# Editing a minibinder against a probable deoxycytidylate deaminase

The target is a probable deoxycytidylate deaminase from Endopterygota. Its site combines a helical face with neighbouring loops and the end of the chain.

Target sequence: MNLSESLANMSIQNDNTEQIQKKREDYIGWTDYFMAVAFLAAKRSKDPHFQVGACIVNQDMRIVGVGYNGMPRGCSDDIYPWEKGKKKLYVCHAEMNAILNKNSSDVWGCTIYVKLFPCNECAKIIIQSGIKEVVYVSDKKAKKVEYKASRQMLKDAGVICTYVFF

Starting binder, 64 residues: GMPEAERLIIEQAIEEGVSPSWALALLVLVAVDLAALGKRPSDYNPEELRQIARDAVADSRGEN

The predicted pose of the binder on its target:
């Protein structure tokens, strides 16, 4: 038996078996994803001073509401004032718009993603809507009385406030 | 690979301490801002792109 015949008699078990496919590991995480959605929503805002967005997520990790700050429906943003001292009388905050424009019957037990810690008025809406958690990246207004009141109300109501550093 | 301007934005964001994942999210958000102005990252010189990236990171941390 020559060498050529010996090689021909070897097992042909050396096939091109593909590696077992595994999920990739470099996908974006939920927190980054939902906060990025809130940041993108803010880019719809016409407010020249503060562009704010909000993203509401249910326990199944489905987005059920997205909002940005703006004038109420039917109130022309070409007519209503955008000056800081005047706009606060009219402008609806991103949190309020996200909660009221939801795709679900309610937002009970949901998580809201926002850039800035909610003001006192939005905290009341968040509590009364049944949202269980606020995820935020900035509390730079924490010393203002409205934001001290906001944090106290959210804490006392059992709403979890989660800070995220990027 | 990735176009030079976009790569520079990502590299600068990572130098500011954000994760590669968030740096990619920031690139998308910056591109949207520039598109609203009729611009693309390639319309800017490197120092402008670095400053755009630093500002985007600071904004995503609530520092602006």
């Amino acid at each position: 038996m020559n060498l050529s015949e010996s090689l021909a008699n070897m097992s042909i078990q050396n096939d091109n078996t593909e590696q077992i496919q595994k999920k990739r590991e470099d996908y974006i995480g939920w927190t980054d994803y939902f906060m990025a959605v809130a940041f993108l929503a803010a880019k719809r805002s016409k407010d020249p001073h503060f562009q704010v967005g909000a993203c509401i997520v249910n326990q199944d990790m489905r987005i059920v509401g997205v909002g940005y700050n703006g004038m109420p429906r039917g109130c022309s943003d070409d007519i209503y004032p955008w000056e800081k001292g005047k706009k606060k009388l009219y402008v609806c905050h991103a949190e309020m718009n996200a909660i009221l424009n939801k795709n679900s019957s309610d937002v009970w037990g949901c998580t809201i993603y926002v850039k800035l810690f909610p003001c006192n008025e939005c905290a009341k809406i968040i509590i009364q809507s049944g949202i269980k958690e606020v995820v935020y990246v900035s509390d730079k207004k924490a010393k203002k009385v409205e934001y001290k009141a906001s944090r106290q109300m959210l804490k006392d109501a059992g709403v979890i406030c989660t800070y995220v550093f990027f | 690979g990735m176009p030079e301007a976009e790569r520079l934005i990502i590299e600068q964001a990572i130098e500011e301490g954000v994760s590669p994942s968030w740096a990619l999210a920031l690139l998308v958000l910056v591109a949207v801002d520039l598109a609203a102005l009729g611009k693309r990252p390639s319309d800017y010189n490197p120092e402008e792109l670095r400053q755009i990236a630093r500002d985007a990171v600071a904004d995503s941390r609530g520092e602006n």

The target helix presents Met35, Ala36, Phe39 and Leu40 between two charged residues, Asp32 and Lys43. All structures and outcomes here are model predictions, and none has been checked by experiment. Each trial edits the current lead, initially the starting binder, and is compared with it.

## 1. p.Trp22Asn

Trp22, in binder helix 2, rests against target Asp32, Met35, Ala36 and Phe166. Predicted binding after p.Trp22Asn is weaker, so the tryptophan stays. The variant cannot be placed reliably on the target, probably because a small polar amide cannot cover this largely hydrophobic patch.

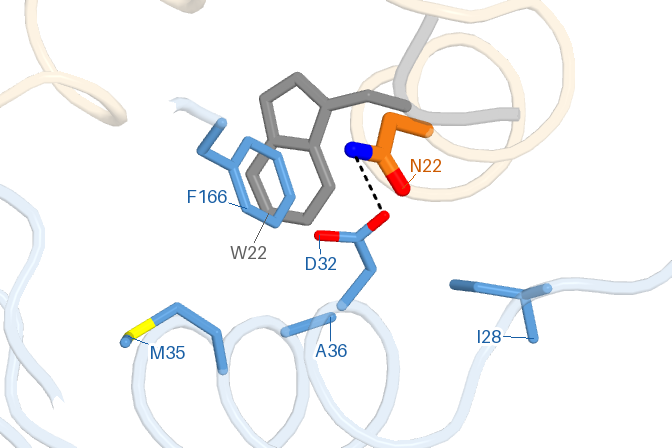
The p.Trp22Asn edit near target Asp32, Met35, Ala36 and Phe166, with the old side chain gray, the new one orange and target residues blue. In every panel, a dashed line is a polar contact in that particular model; the text counts only contacts that most of the models share.

## 2. p.Met2Gln and p.Asp33Glu

Binder loop residue Met2 has no lasting target contact, while Asp33 in helix 2 lies against target Lys43 and forms a salt bridge with it. With p.Met2Gln and p.Asp33Glu together, modelled binding holds steady, and neither is kept.

Gln2 stays off the interface and Glu33 preserves the bridge, which may be what matters. Binder Leu29 and Val32 lose touch with Lys43, while Ser21 gains a hydrogen bond to the target Gly29 backbone and Leu24 meets target Ile28.

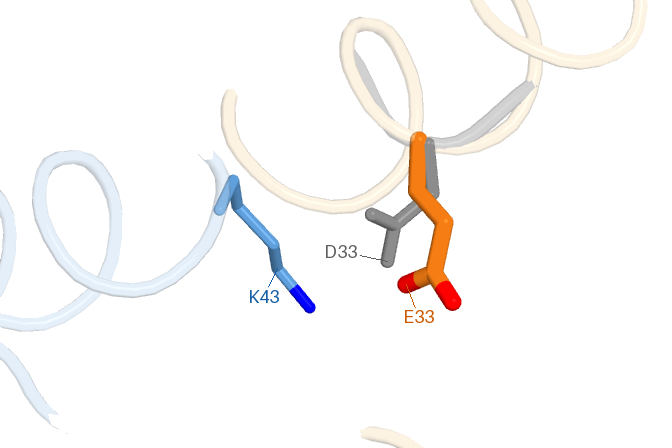
The p.Asp33Glu edit beside target Lys43, with the old binder overlaid on the new pose.

## 3. p.Arg40Met

Arg40 sits in a binder loop without a consistent target partner. Predicted affinity for p.Arg40Met is essentially unaltered, and the current lead stands. Binder Ser21 picks up contact with target Ile28, but the methionine also stays clear of the target, which likely explains the indifference.

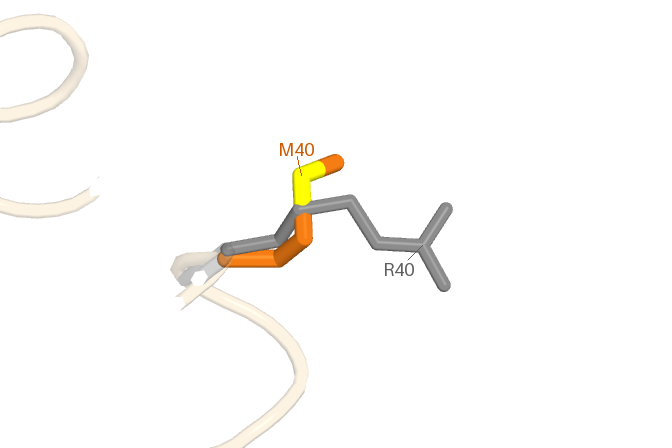
The p.Arg40Met edit, with no target residue near enough to draw.

## 4. p.Ser19Lys

Binder loop residue Ser19 only grazes target Asp32. Computed binding after p.Ser19Lys is about the same, so the edit is dropped. Lys19 forms a salt bridge with Asp32, but binder Val18 loses contact with target Phe166, and the two changes may cancel.

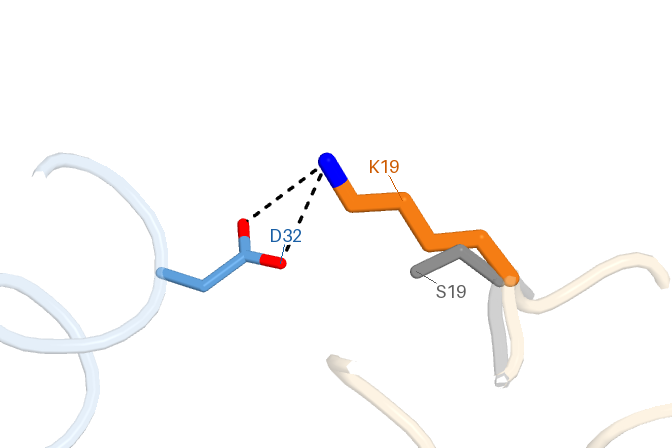
The p.Ser19Lys edit beside target Asp32, with the old binder overlaid on the new pose.

## 5. p.Arg61Val

Arg61, in binder helix 3, lies against target Phe165 and Phe166 and hydrogen bonds to the Phe166 backbone. With p.Arg61Val, binding drops, per the model, and arginine is retained. No dependable bound arrangement emerges; valine presumably lacks both the reach and the side-chain hydrogen bond donors to hold the target's tail.

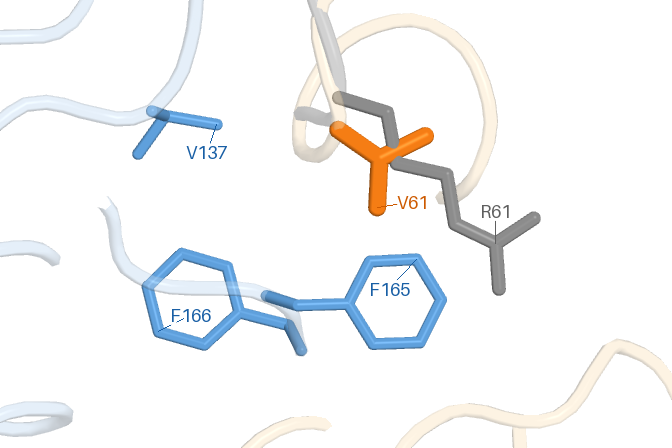
The p.Arg61Val edit near target Val137, Phe165 and Phe166.

## 6. p.Leu29Phe

Leu29, in binder helix 2, nestles against target Phe39, Leu40 and Lys43. Expected affinity for p.Leu29Phe is about unchanged, so leucine stays. The ring trades Leu40 for target Ala36, and binder Trp22 gains contact with Phe39. This surface seems to accept either hydrophobic shape.

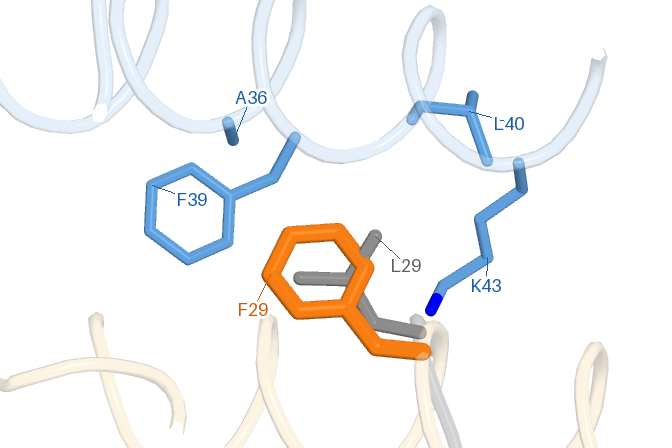
The p.Leu29Phe edit among target Ala36, Phe39, Leu40 and Lys43.

## 7. p.Ser60Glu

Ser60, in binder helix 3, sits against target Phe39. Predicted binding after p.Ser60Glu is much weaker, and the edit is discarded. The binder's placement becomes uncertain, plausibly because a longer, charged side chain crowds the aromatic ring and is costly to strip of water.

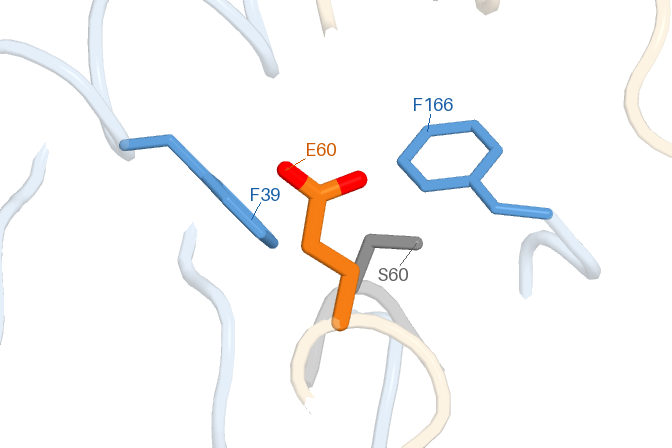
The p.Ser60Glu edit near target Phe39 and Phe166.

## 8. p.Leu29Glu

Binder Leu29 still contacts target Phe39, Leu40 and Lys43. With p.Leu29Glu, modelled binding drops sharply, and leucine stays. No convincing complex results. Since phenylalanine is tolerated here, the likely problem is burying a charge on a greasy surface, even with Lys43 nearby.

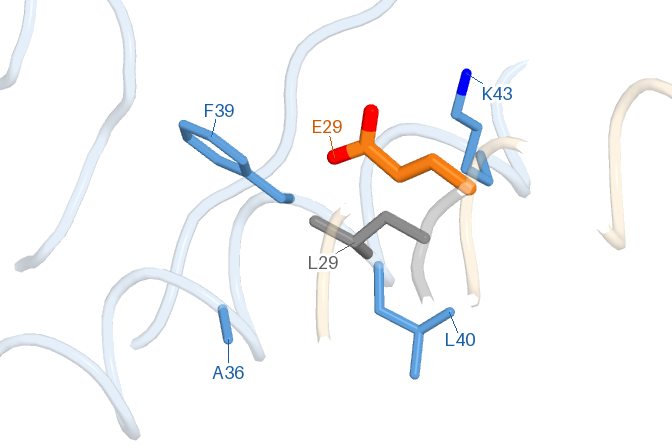
The p.Leu29Glu edit among target Ala36, Phe39, Leu40 and Lys43.

## 9. p.Ser21Glu

Ser21, in binder helix 2, hydrogen bonds to target Asp32. Predicted affinity for p.Ser21Glu is compromised, so serine remains. The model cannot settle on a bound position. Glutamate replaces a hydroxyl donor with a negative charge, which probably repels Asp32.

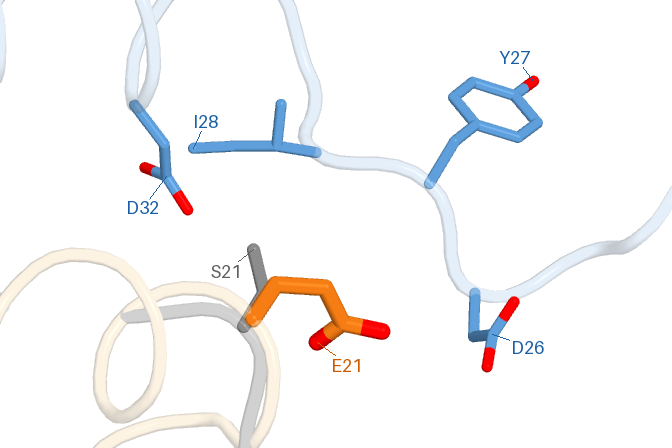
The p.Ser21Glu edit near target Asp26, Tyr27, Ile28 and Asp32.

## 10. p.Gly62Asp

Gly62, in the binder's terminal loop, just brushes target Lys115, Ser138 and Lys140. Computed binding after p.Gly62Asp is stronger, and this becomes the current lead.

Asp62 settles against all three, hydrogen bonding to Ser138 and forming a salt bridge with Lys140. A carboxylate appears well matched to this polar, positive patch. Elsewhere, binder Trp22 gains target Phe39, while binder Arg61 loses its packing against target Phe166.

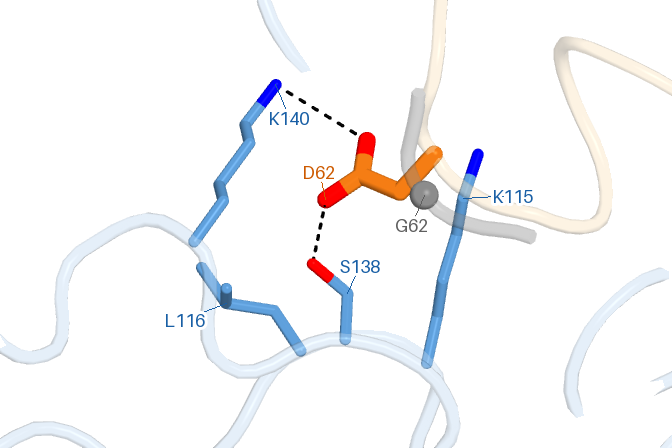
The p.Gly62Asp edit near target Lys115, Leu116, Ser138 and Lys140.

## 11. p.Trp22Phe and p.Asn64Asp

Binder Trp22 now spans target Asp32, Met35, Ala36, Phe39 and Phe166, while the binder's terminal Asn64 only skims target Lys140. With p.Trp22Phe and p.Asn64Asp, predicted binding drops, and neither is kept.

Phe22 gains a backbone hydrogen bond to Asp32 but loses Met35 and Ala36, and Asp64 forms a salt bridge with Lys140. Binder Val18 leaves Phe166, while Ser21 and Leu24 reach target Gly29 and Ile28, respectively. The smaller ring is a plausible cause, but the two edits cannot be separated.

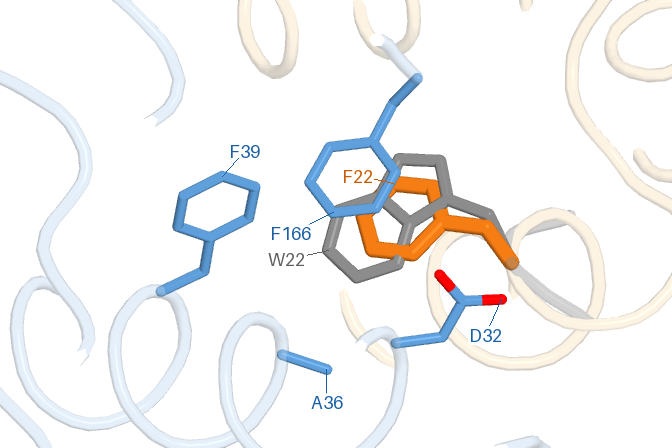
The p.Trp22Phe edit near target Asp32, Ala36, Phe39 and Phe166, with the old binder overlaid on the new pose.

## 12. p.Ser19Ile

Binder Ser19 still makes only glancing contact with target Asp32. Expected affinity for p.Ser19Ile is severely compromised, and serine stays. There is no trustworthy pose, and so slight a contact does not explain the loss. Given the earlier tolerance of lysine, this loop may prefer polar or unbranched residues.

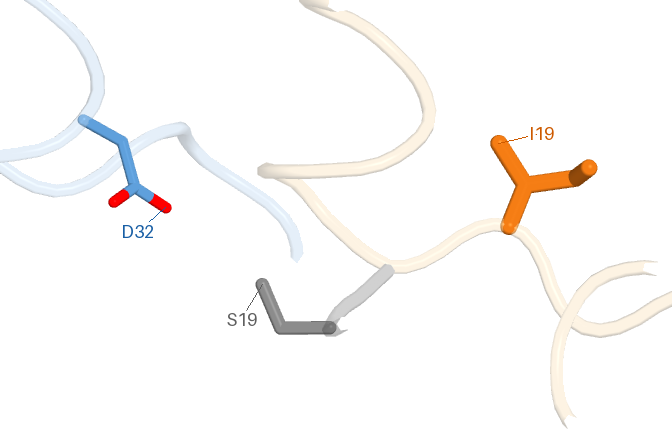
The p.Ser19Ile edit beside target Asp32, with the variant overlaid on the earlier pose.

## 13. p.Ala25Val and p.Leu27Ala

In binder helix 2, Ala25 scarcely reaches target Ile28 and Ala36, and Leu27 has no regular target contact. Modelled binding after p.Ala25Val and p.Leu27Ala is stronger, so both enter the current lead. Val25 presses against Ala36, while Ala27 remains off the interface. Valine may fill a gap, although this trial alone cannot assign the credit.

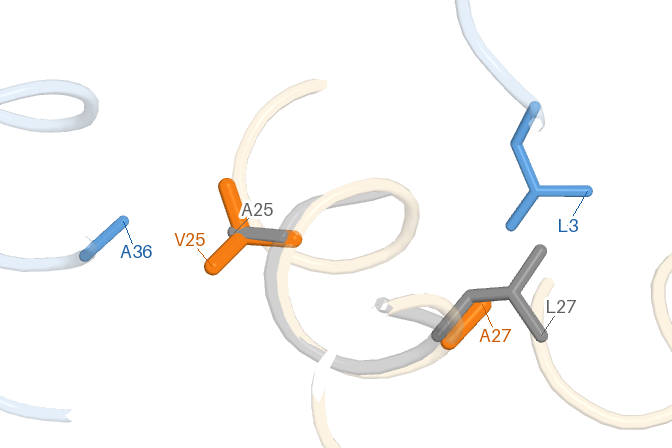
The p.Ala25Val and p.Leu27Ala edits with target Leu3 and Ala36, the old binder overlaid on the new pose.

## 14. p.Leu24Arg

In the current lead, Leu24 of helix 2 leans on target Leu3. With p.Leu24Arg, binding rises, per the model, and the edit is carried forward.

The arginine lies against target Asp26 and hydrogen bonds to its backbone, while binder Val25 gains target Ile28. These gains apparently outweigh any repulsion from the target's own Arg24 nearby.

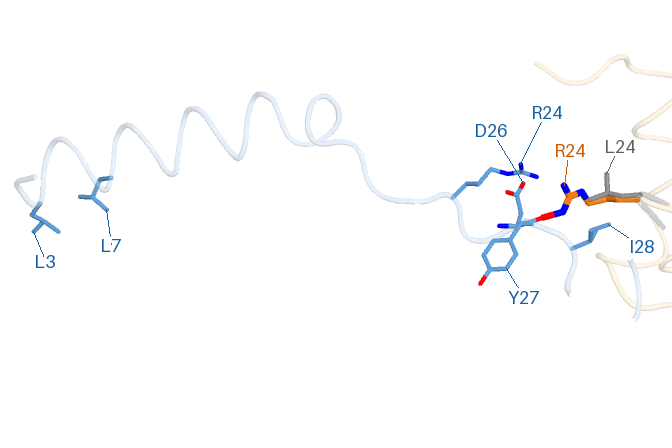
The p.Leu24Arg edit near target Leu3, Arg24, Asp26 and Ile28.

## 15. p.Val25Ala

Binder Val25 now fits against target Ile28 and Ala36. Predicted affinity for p.Val25Ala is greatly reduced, so valine stays. Alanine hardly reaches either residue, and new hydrogen bonds from binder Ser21 and Trp22 to target Gly29 and Asp32 do not compensate. Because binder Ala27 is unchanged, this isolates valine's contribution in the current lead, probably as hydrophobic filler.

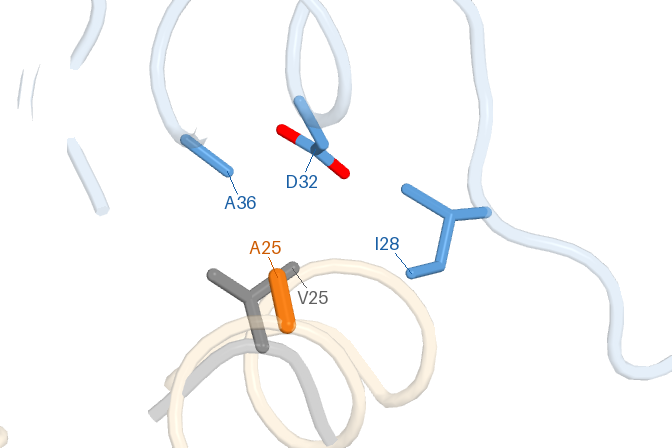
The p.Val25Ala edit near target Ile28, Asp32 and Ala36.

## 16. p.Arg24Glu

Binder Arg24 contacts target Asp26 and bonds to its backbone, close to target Arg24. Computed binding after p.Arg24Glu is much weaker, and the edit is rejected. Glu24 loses both interactions and puts a negative charge near Asp26. That suggests the target's aspartate matters more here than its arginine.

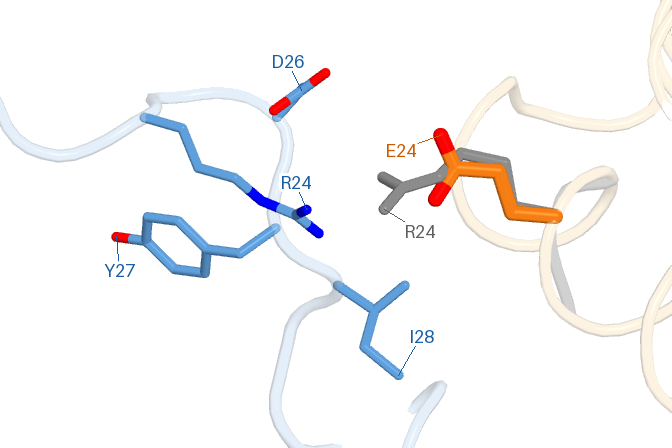
The p.Arg24Glu edit near target Arg24, Asp26, Tyr27 and Ile28.

## The resulting design and what this target favors

The best design carries p.Leu24Arg, p.Ala25Val, p.Leu27Ala and p.Gly62Asp. It is predicted to bind far better than the starting binder, with a confidently modelled interface.

Final sequence: GMPEAERLIIEQAIEEGVSPSWARVLAVLVAVDLAALGKRPSDYNPEELRQIARDAVADSRDEN

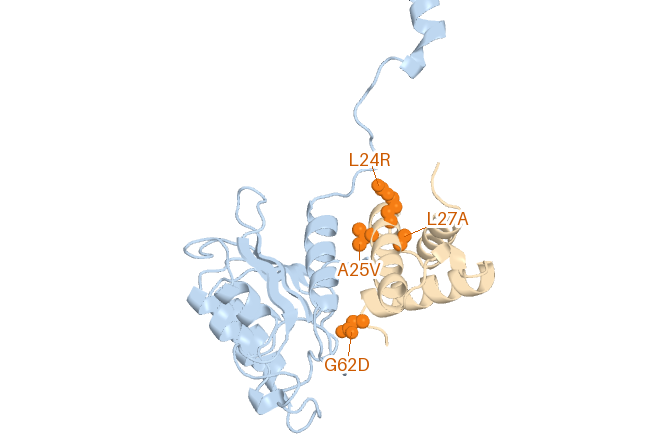
The final complex, with the target pale blue, the binder pale orange and side chains that differ from the start as orange spheres.

The predictions favor a hydrophobic centre on the binder: tryptophan at 22, valine at 25 and leucine or phenylalanine at 29, covering the target helix around Ala36 and Phe39. Binder Val18, Val32 and the small Ser60 add further packing.

Around that centre, they favor matched polar partners. Binder Ser21 pairs with target Asp32, binder Arg24 and Arg61 reach the target backbone at Asp26 and Phe166, and acids at binder 33, 59 and 62 meet target Lys43, Lys115 and Lys140, respectively.

They argue against glutamate at binder 21, 24, 29 or 60, isoleucine at 19, and smaller side chains at 22, 25 or 61. An extra salt bridge does not by itself ensure better predicted binding, especially when packing is lost alongside it.